The starting design was an 83-residue minibinder against a DUF2087 domain-containing protein from Actinomycetes. All structures and binding effects described here were computed and would need experimental confirmation.

Target sequence: MTRQALAGALADEGRRRVFAAVVLGAADPAEVAERAGLPPREVVTALRRLTDVGLLTDADGAYAVDEPRLRDLARTPRPTRPAEAPAETVLRTFVRDGVLVGLPAQRGRRRIVLEHIARRSFAPDTAYPERAVNDALRPWCASGGSDHVTLRRYLVDELLLTRDRGVYRRP

Starting design: MSLIEEELKKYGFLGLLDYDEEKGEIAFRLKNGNWLLAEVDEDTGKVAVFPANSSTLSEKTLKDIKELALKIYKEWKRERREQ

The binder laid its β-sheet across a largely helical, arginine-rich surface. On one side, its Leu17, Trp35 and Leu37 met a nonpolar patch around target Pro40 and Val44, while its Asp18 and Asp20 paired with target Arg41. On the other, its Ala48 and Phe50 lay against the helix bearing target Val149 and Thr150, and its Glu39 formed salt bridges with target Arg152 and Arg153. Binder Glu25 linked the sides through target Arg41 and Arg153.

## Design 1: W35K

The W35K variant was predicted to lose affinity for the target. On the binder's third strand, Trp35 had nestled among target Pro29, Ala30, Ala33, Pro40, Val43 and Val44. With lysine there, the binder could not be placed reliably. A slender, charged side chain was probably a poor replacement for a broad ring in such nonpolar surroundings.

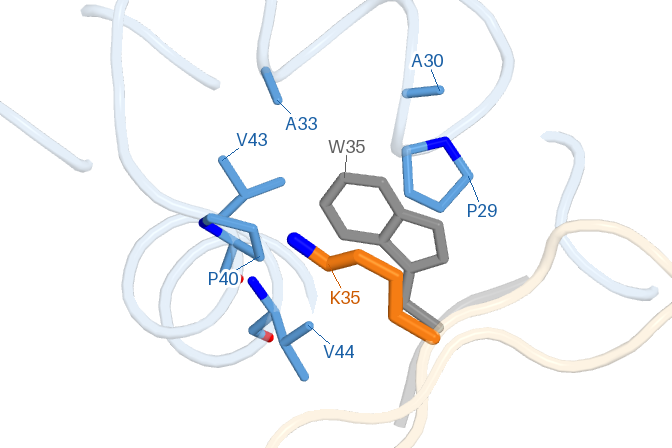
W35K laid onto the starting pose, with the old side chain gray, the new one orange, and target Pro29, Ala30, Ala33, Pro40, Val43 and Val44 blue. Throughout, dashed lines are the polar contacts of just the one model drawn; the text counts only contacts that most of the models share.

## Design 2: L17A

The L17A variant was expected to bind less avidly than the starting design. Leu17, on the binder's first strand, had rested against target Pro40, and the alanine variant had no well-defined binding position. A lone methyl group may have been too short to maintain the contact with the proline ring.

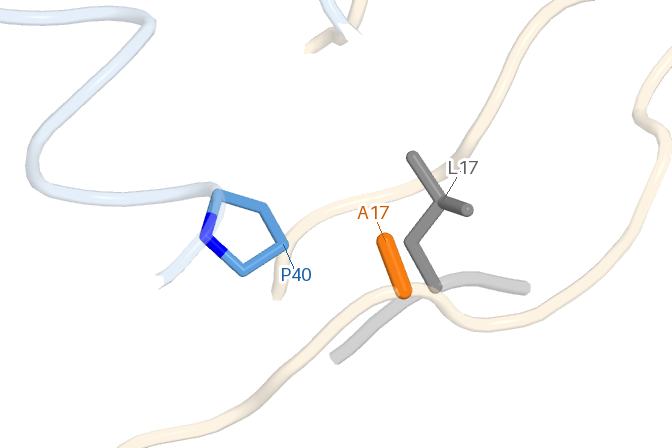
L17A beside target Pro40.

## Design 3: N32T+F50Y

Following N32T+F50Y, predicted binding was worse than for the starting design. Binder Asn32, in a loop, had only grazed target Asp60, whereas Phe50, on the fourth strand, had lain against target Thr150 and Arg153. The new complex was too uncertain to assign contacts. Tyrosine's hydroxyl may have been hard to accommodate, or threonine may have disturbed the loop, but the two effects could not be separated.

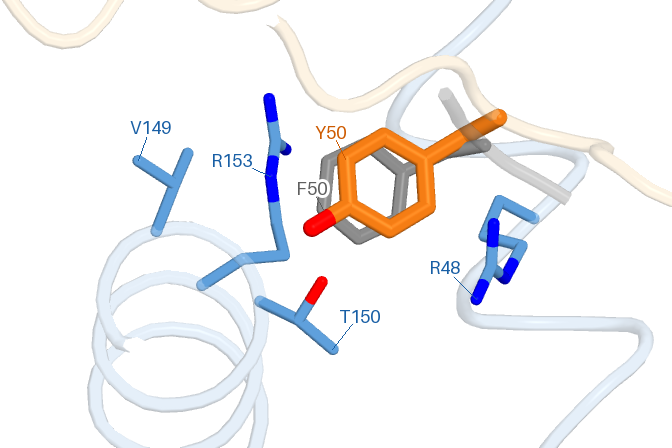
F50Y with target Arg48, Val149, Thr150 and Arg153.

## Design 4: K23L

The K23L variant lost affinity in the calculations. Binder loop residue Lys23 had leaned against target Arg163, and no dependable pose emerged with leucine. Removing a positive charge beside an arginine might have seemed helpful, but lysine's long, flexible chain possibly suited this spot better than a branched, nonpolar one.

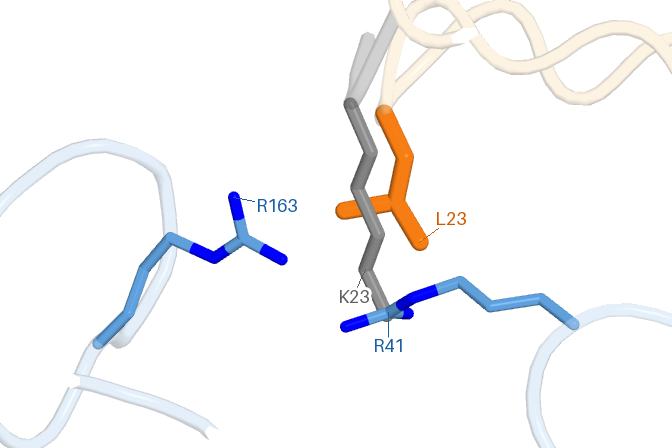
K23L with target Arg41 and Arg163.

## Design 5: L17Y

The L17Y variant was predicted to bind less avidly than the starting design, which remained the best design so far. Replacing the leucine that touched target Pro40 again left the binder's placement uncertain. Taken with L17A, this suggested a site suited to a medium-sized aliphatic group, with alanine too small and tyrosine too bulky or polar.

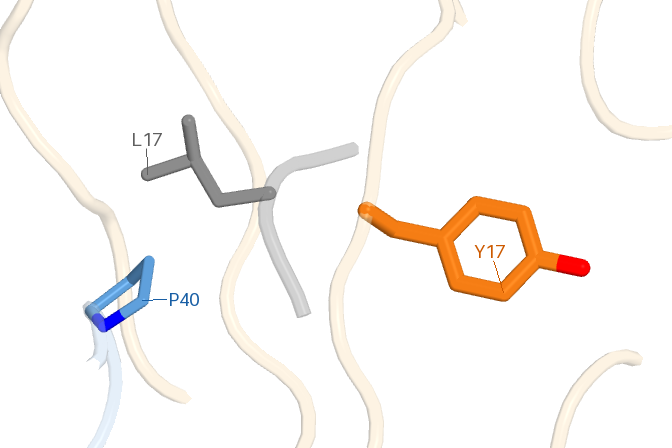
L17Y laid onto the starting pose, beside target Pro40.

## Design 6: L57I

Following L57I, the target was predicted to be bound far better than by the starting design. Neither leucine nor isoleucine made lasting contact with the target from this binder loop, but the interface changed elsewhere. Binder Asp18 gained a hydrogen bond to the backbone of target Arg41, the backbone of binder Pro51 gained one to target Arg48, and binder Ala52 settled against target Val44. Binder Asn34 gave up its contacts with target Asp58, Gly61 and Tyr63.

Isoleucine branches closer to the backbone and may have reshaped the loop following the fourth strand, though the contacts did not reveal a direct cause. L57I was carried forward.

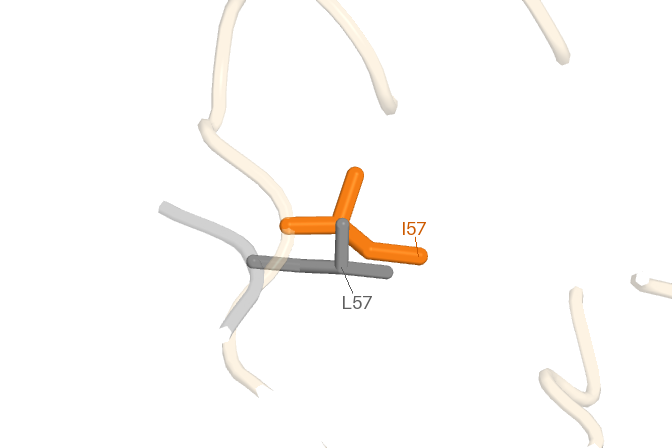
L57I, with no target residue close enough to be drawn.

## Design 7: L37Q

The L37Q variant was computed to lose a great deal of affinity relative to design 6. There, Leu37 on the binder's third strand had pressed against target Arg41; with glutamine, no convincing arrangement was found. Arginine has a hydrocarbon stem as well as a charged tip, and a polar amide probably covered it less favorably than leucine did.

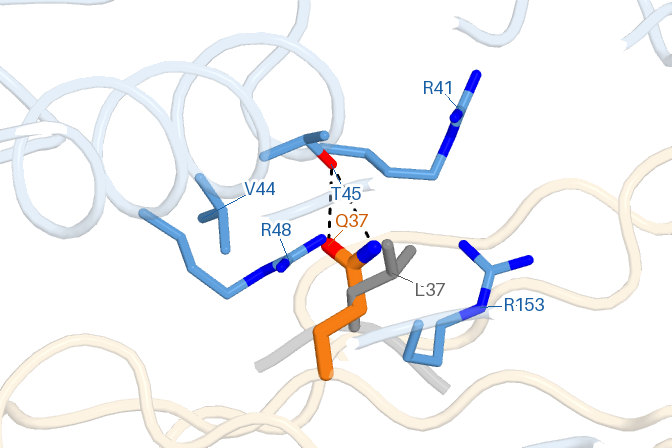
L37Q with target Arg41, Val44, Thr45, Arg48 and Arg153.

## Design 8: K46Q

The K46Q variant was expected to bind more avidly than the best design so far. Lys46, on the binder's fourth strand, had only brushed target Asp147, His148 and Val149, whereas glutamine packed against Val149. A backbone hydrogen bond from binder Lys23 to target Arg163 was lost. The shorter, neutral side chain plausibly sat more easily beside the valine, and it removed a positive charge facing an arginine-rich surface. K46Q was kept alongside L57I.

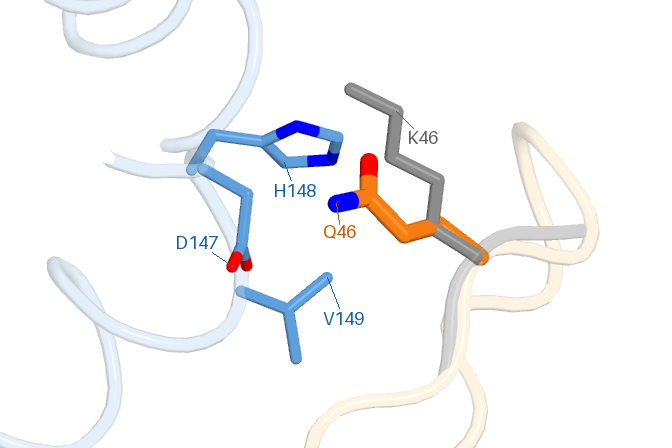
K46Q with target Asp147, His148 and Val149.

## Design 9: F50M

Following F50M, modelled binding was far worse than for design 8. Binder Phe50 had spanned target Arg48, Thr150 and Arg153, while methionine reached only the arginines. Binder Glu22 also lost its salt bridge to target Arg163, and binder Lys23 its packing there. A flat, rigid ring probably filled this space better than a flexible chain. Design 3 was consistent with a preference for phenylalanine in particular, although it had not isolated F50Y.

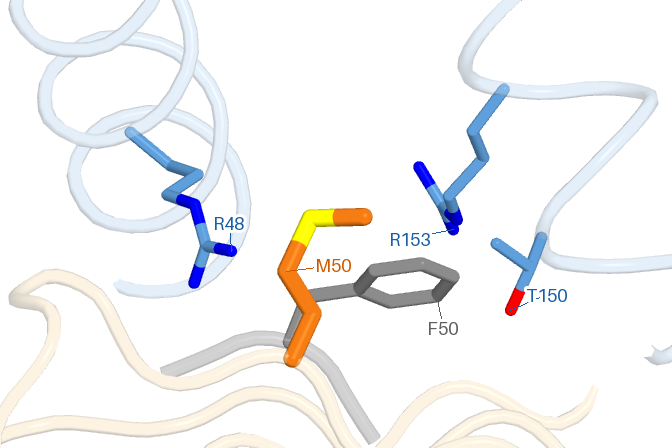
F50M with target Arg48, Thr150 and Arg153.

## Design 10: E22F

The E22F variant showed a large drop in predicted affinity from design 8. Binder loop residue Glu22 had formed a salt bridge with target Arg163 and lain against Arg165, but phenylalanine made no persistent contact. Binder Glu39 picked up Arg163, while binder Asp20 lost its salt bridge to target Arg41. The negative charge seemed to be what tethered this loop to the target.

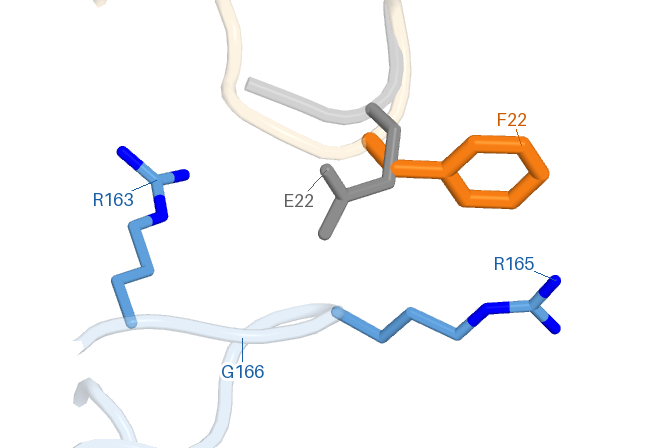
E22F with target Arg163, Arg165 and Gly166.

## Design 11: P51Y

The P51Y variant was predicted to bind far less avidly than the best design so far. On the binder's fourth strand, the Pro51 backbone had accepted a hydrogen bond from target Arg48. Tyrosine lost that bond and merely skimmed target Val44 and Arg48. Neighboring binder Phe50 came away from target Arg48 and Thr150, and the salt bridge from binder Glu22 to target Arg163 broke. Proline's restricted backbone may have held this whole stretch in position.

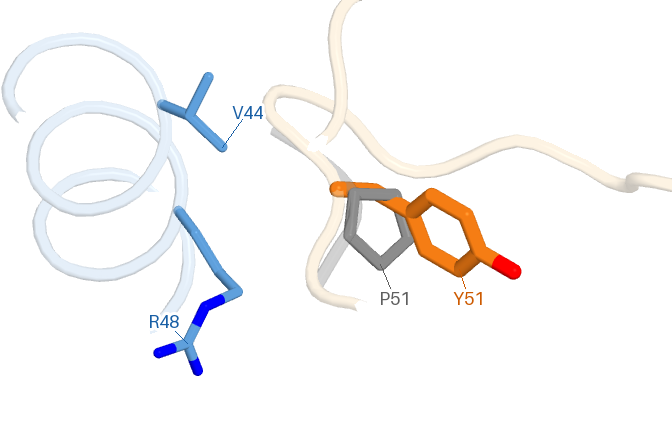
P51Y with target Val44 and Arg48.

## Design 12: D41T

Following D41T, the target was expected to be bound much more weakly than by design 8. Asp41, on the binder's third strand, had hydrogen-bonded to target Asn134 and His148 and paired with Arg152. Threonine retained only the packing against target Val149. Binder Glu39 also left target Val149 and Arg153 for Arg163, displacing or replacing the salt bridge from binder Glu22. The carboxylate's network apparently outweighed both its proximity to acidic target Glu130 and the variant's new backbone hydrogen bond between binder Ala52 and target Arg48.

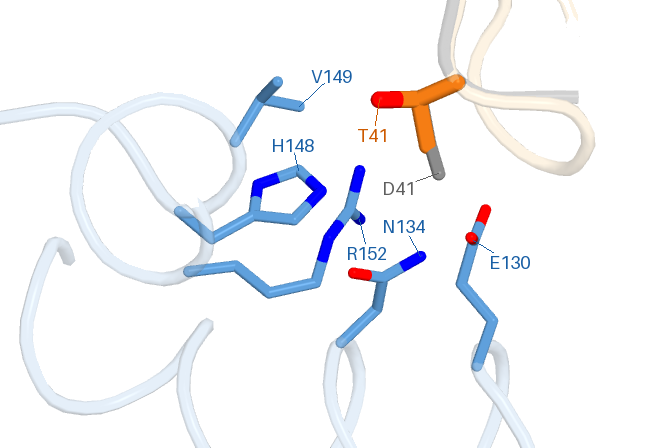
D41T with target Glu130, Asn134, His148, Val149 and Arg152.

## Design 13: Q46H+A48H

The Q46H+A48H variant suffered a large loss of computed affinity against design 8. Binder Gln46 and Ala48, on the same face of the fourth strand, had both touched target Val149. With histidines there, the binder could not be positioned with any certainty. The rings may have crowded a close-fitting region, but neither substitution could be blamed individually.

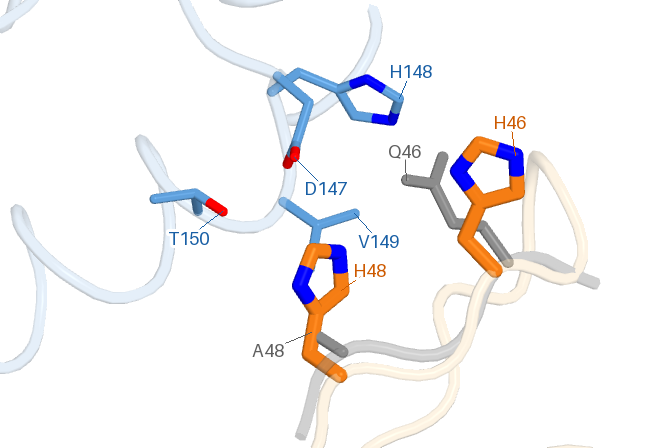
Q46H+A48H with target Asp147, His148, Val149 and Thr150.

## Design 14: T44S+T61D

The T44S+T61D variant was predicted to bind more avidly than the best design so far. Binder loop residue Thr44 had rested on target His148, while serine only lightly touched His148 and Arg138. Position 61, in the binder's second helix, had no sustained target contact before or after. Elsewhere, binder Leu37 gained packing with target Val44, and binder Asn53 lost its packing with target Asp58.

These contacts did not clearly explain the gain. A smaller loop residue may have let the sheet settle, or the added negative charge may have complemented the target's arginines. Both substitutions were carried forward.

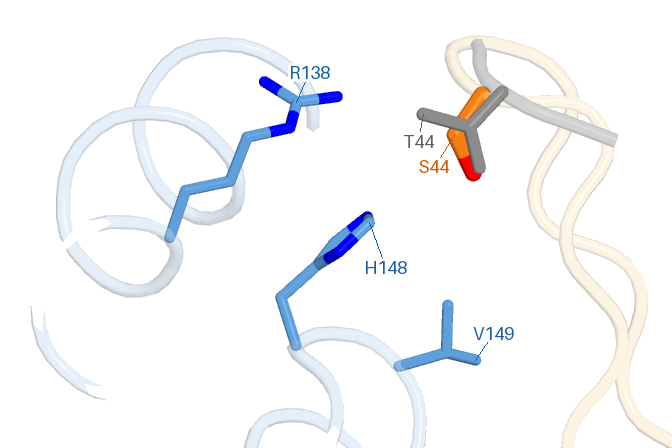
T44S with target Arg138, His148 and Val149.

## Design 15: D43W

Following D43W, predicted binding was far worse than for design 14. Binder loop residue Asp43 had lain against target Arg131 and formed a salt bridge with Arg138, despite the nearby target Asp135. Tryptophan found no stable contact. Binder Asp41 switched from target Arg152 to Arg138, and target Arg163 exchanged binder Glu22 for Glu25 and Glu39. Losing this acid, or adding the bulky ring, appeared to unsettle charge pairing well beyond the loop.

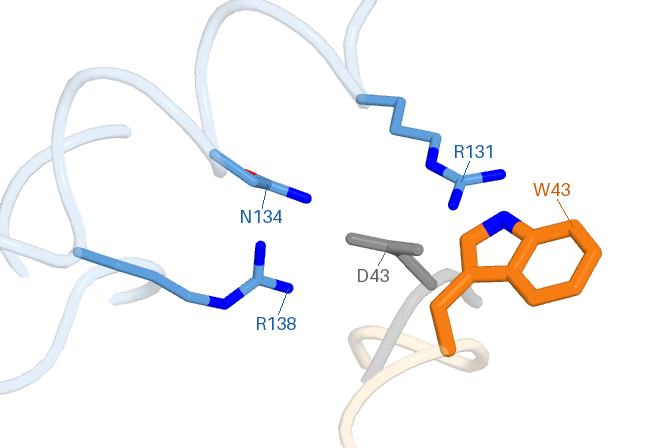
D43W with target Arg131, Asn134 and Arg138.

## The final design

Design 14, carrying T44S+K46Q+L57I+T61D, was the best overall. Its interface was modelled with confidence, and it was predicted to bind far better than the starting design.

Final sequence: MSLIEEELKKYGFLGLLDYDEEKGEIAFRLKNGNWLLAEVDEDSGQVAVFPANSSTISEKDLKDIKELALKIYKEWKRERREQ

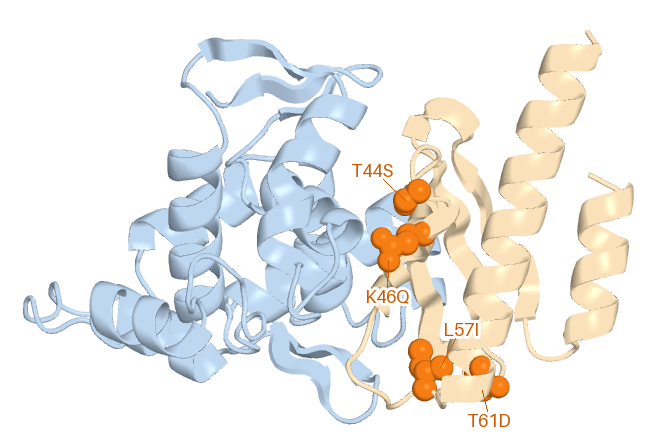
The whole final complex, with the target pale blue, the binder pale orange, and the side chains that differ from the start as orange spheres.

## What this target wants from a binder

The predictions favored closely fitted nonpolar side chains on the binder's sheet: Trp35 in the patch around target Pro40 and Val43, Leu17 against Pro40, Leu37 against Arg41 and Val44, and Phe50 among Arg48, Thr150 and Arg153. Near target Val149, they favored neutral glutamine at binder position 46, with small Ala48 beside it. Binder Pro51 and Ile57 seemed to help through backbone shape, while Ser44 and Asp61 were supported only as a pair.

Around this core, the predictions favored binder acids facing target arginines: Glu22 with Arg163, Asp41 with Arg152, and Asp43 with Arg138. Binder Asp18, Asp20, Glu25 and Glu39 also formed salt bridges but were never substituted. The changes to avoid, by these estimates, were replacing the paired acids with neutral residues, putting polar groups on the nonpolar contacts, resizing well-fitted side chains, and adding hydrophobic residues to the charged loops at binder positions 22, 23 and 43.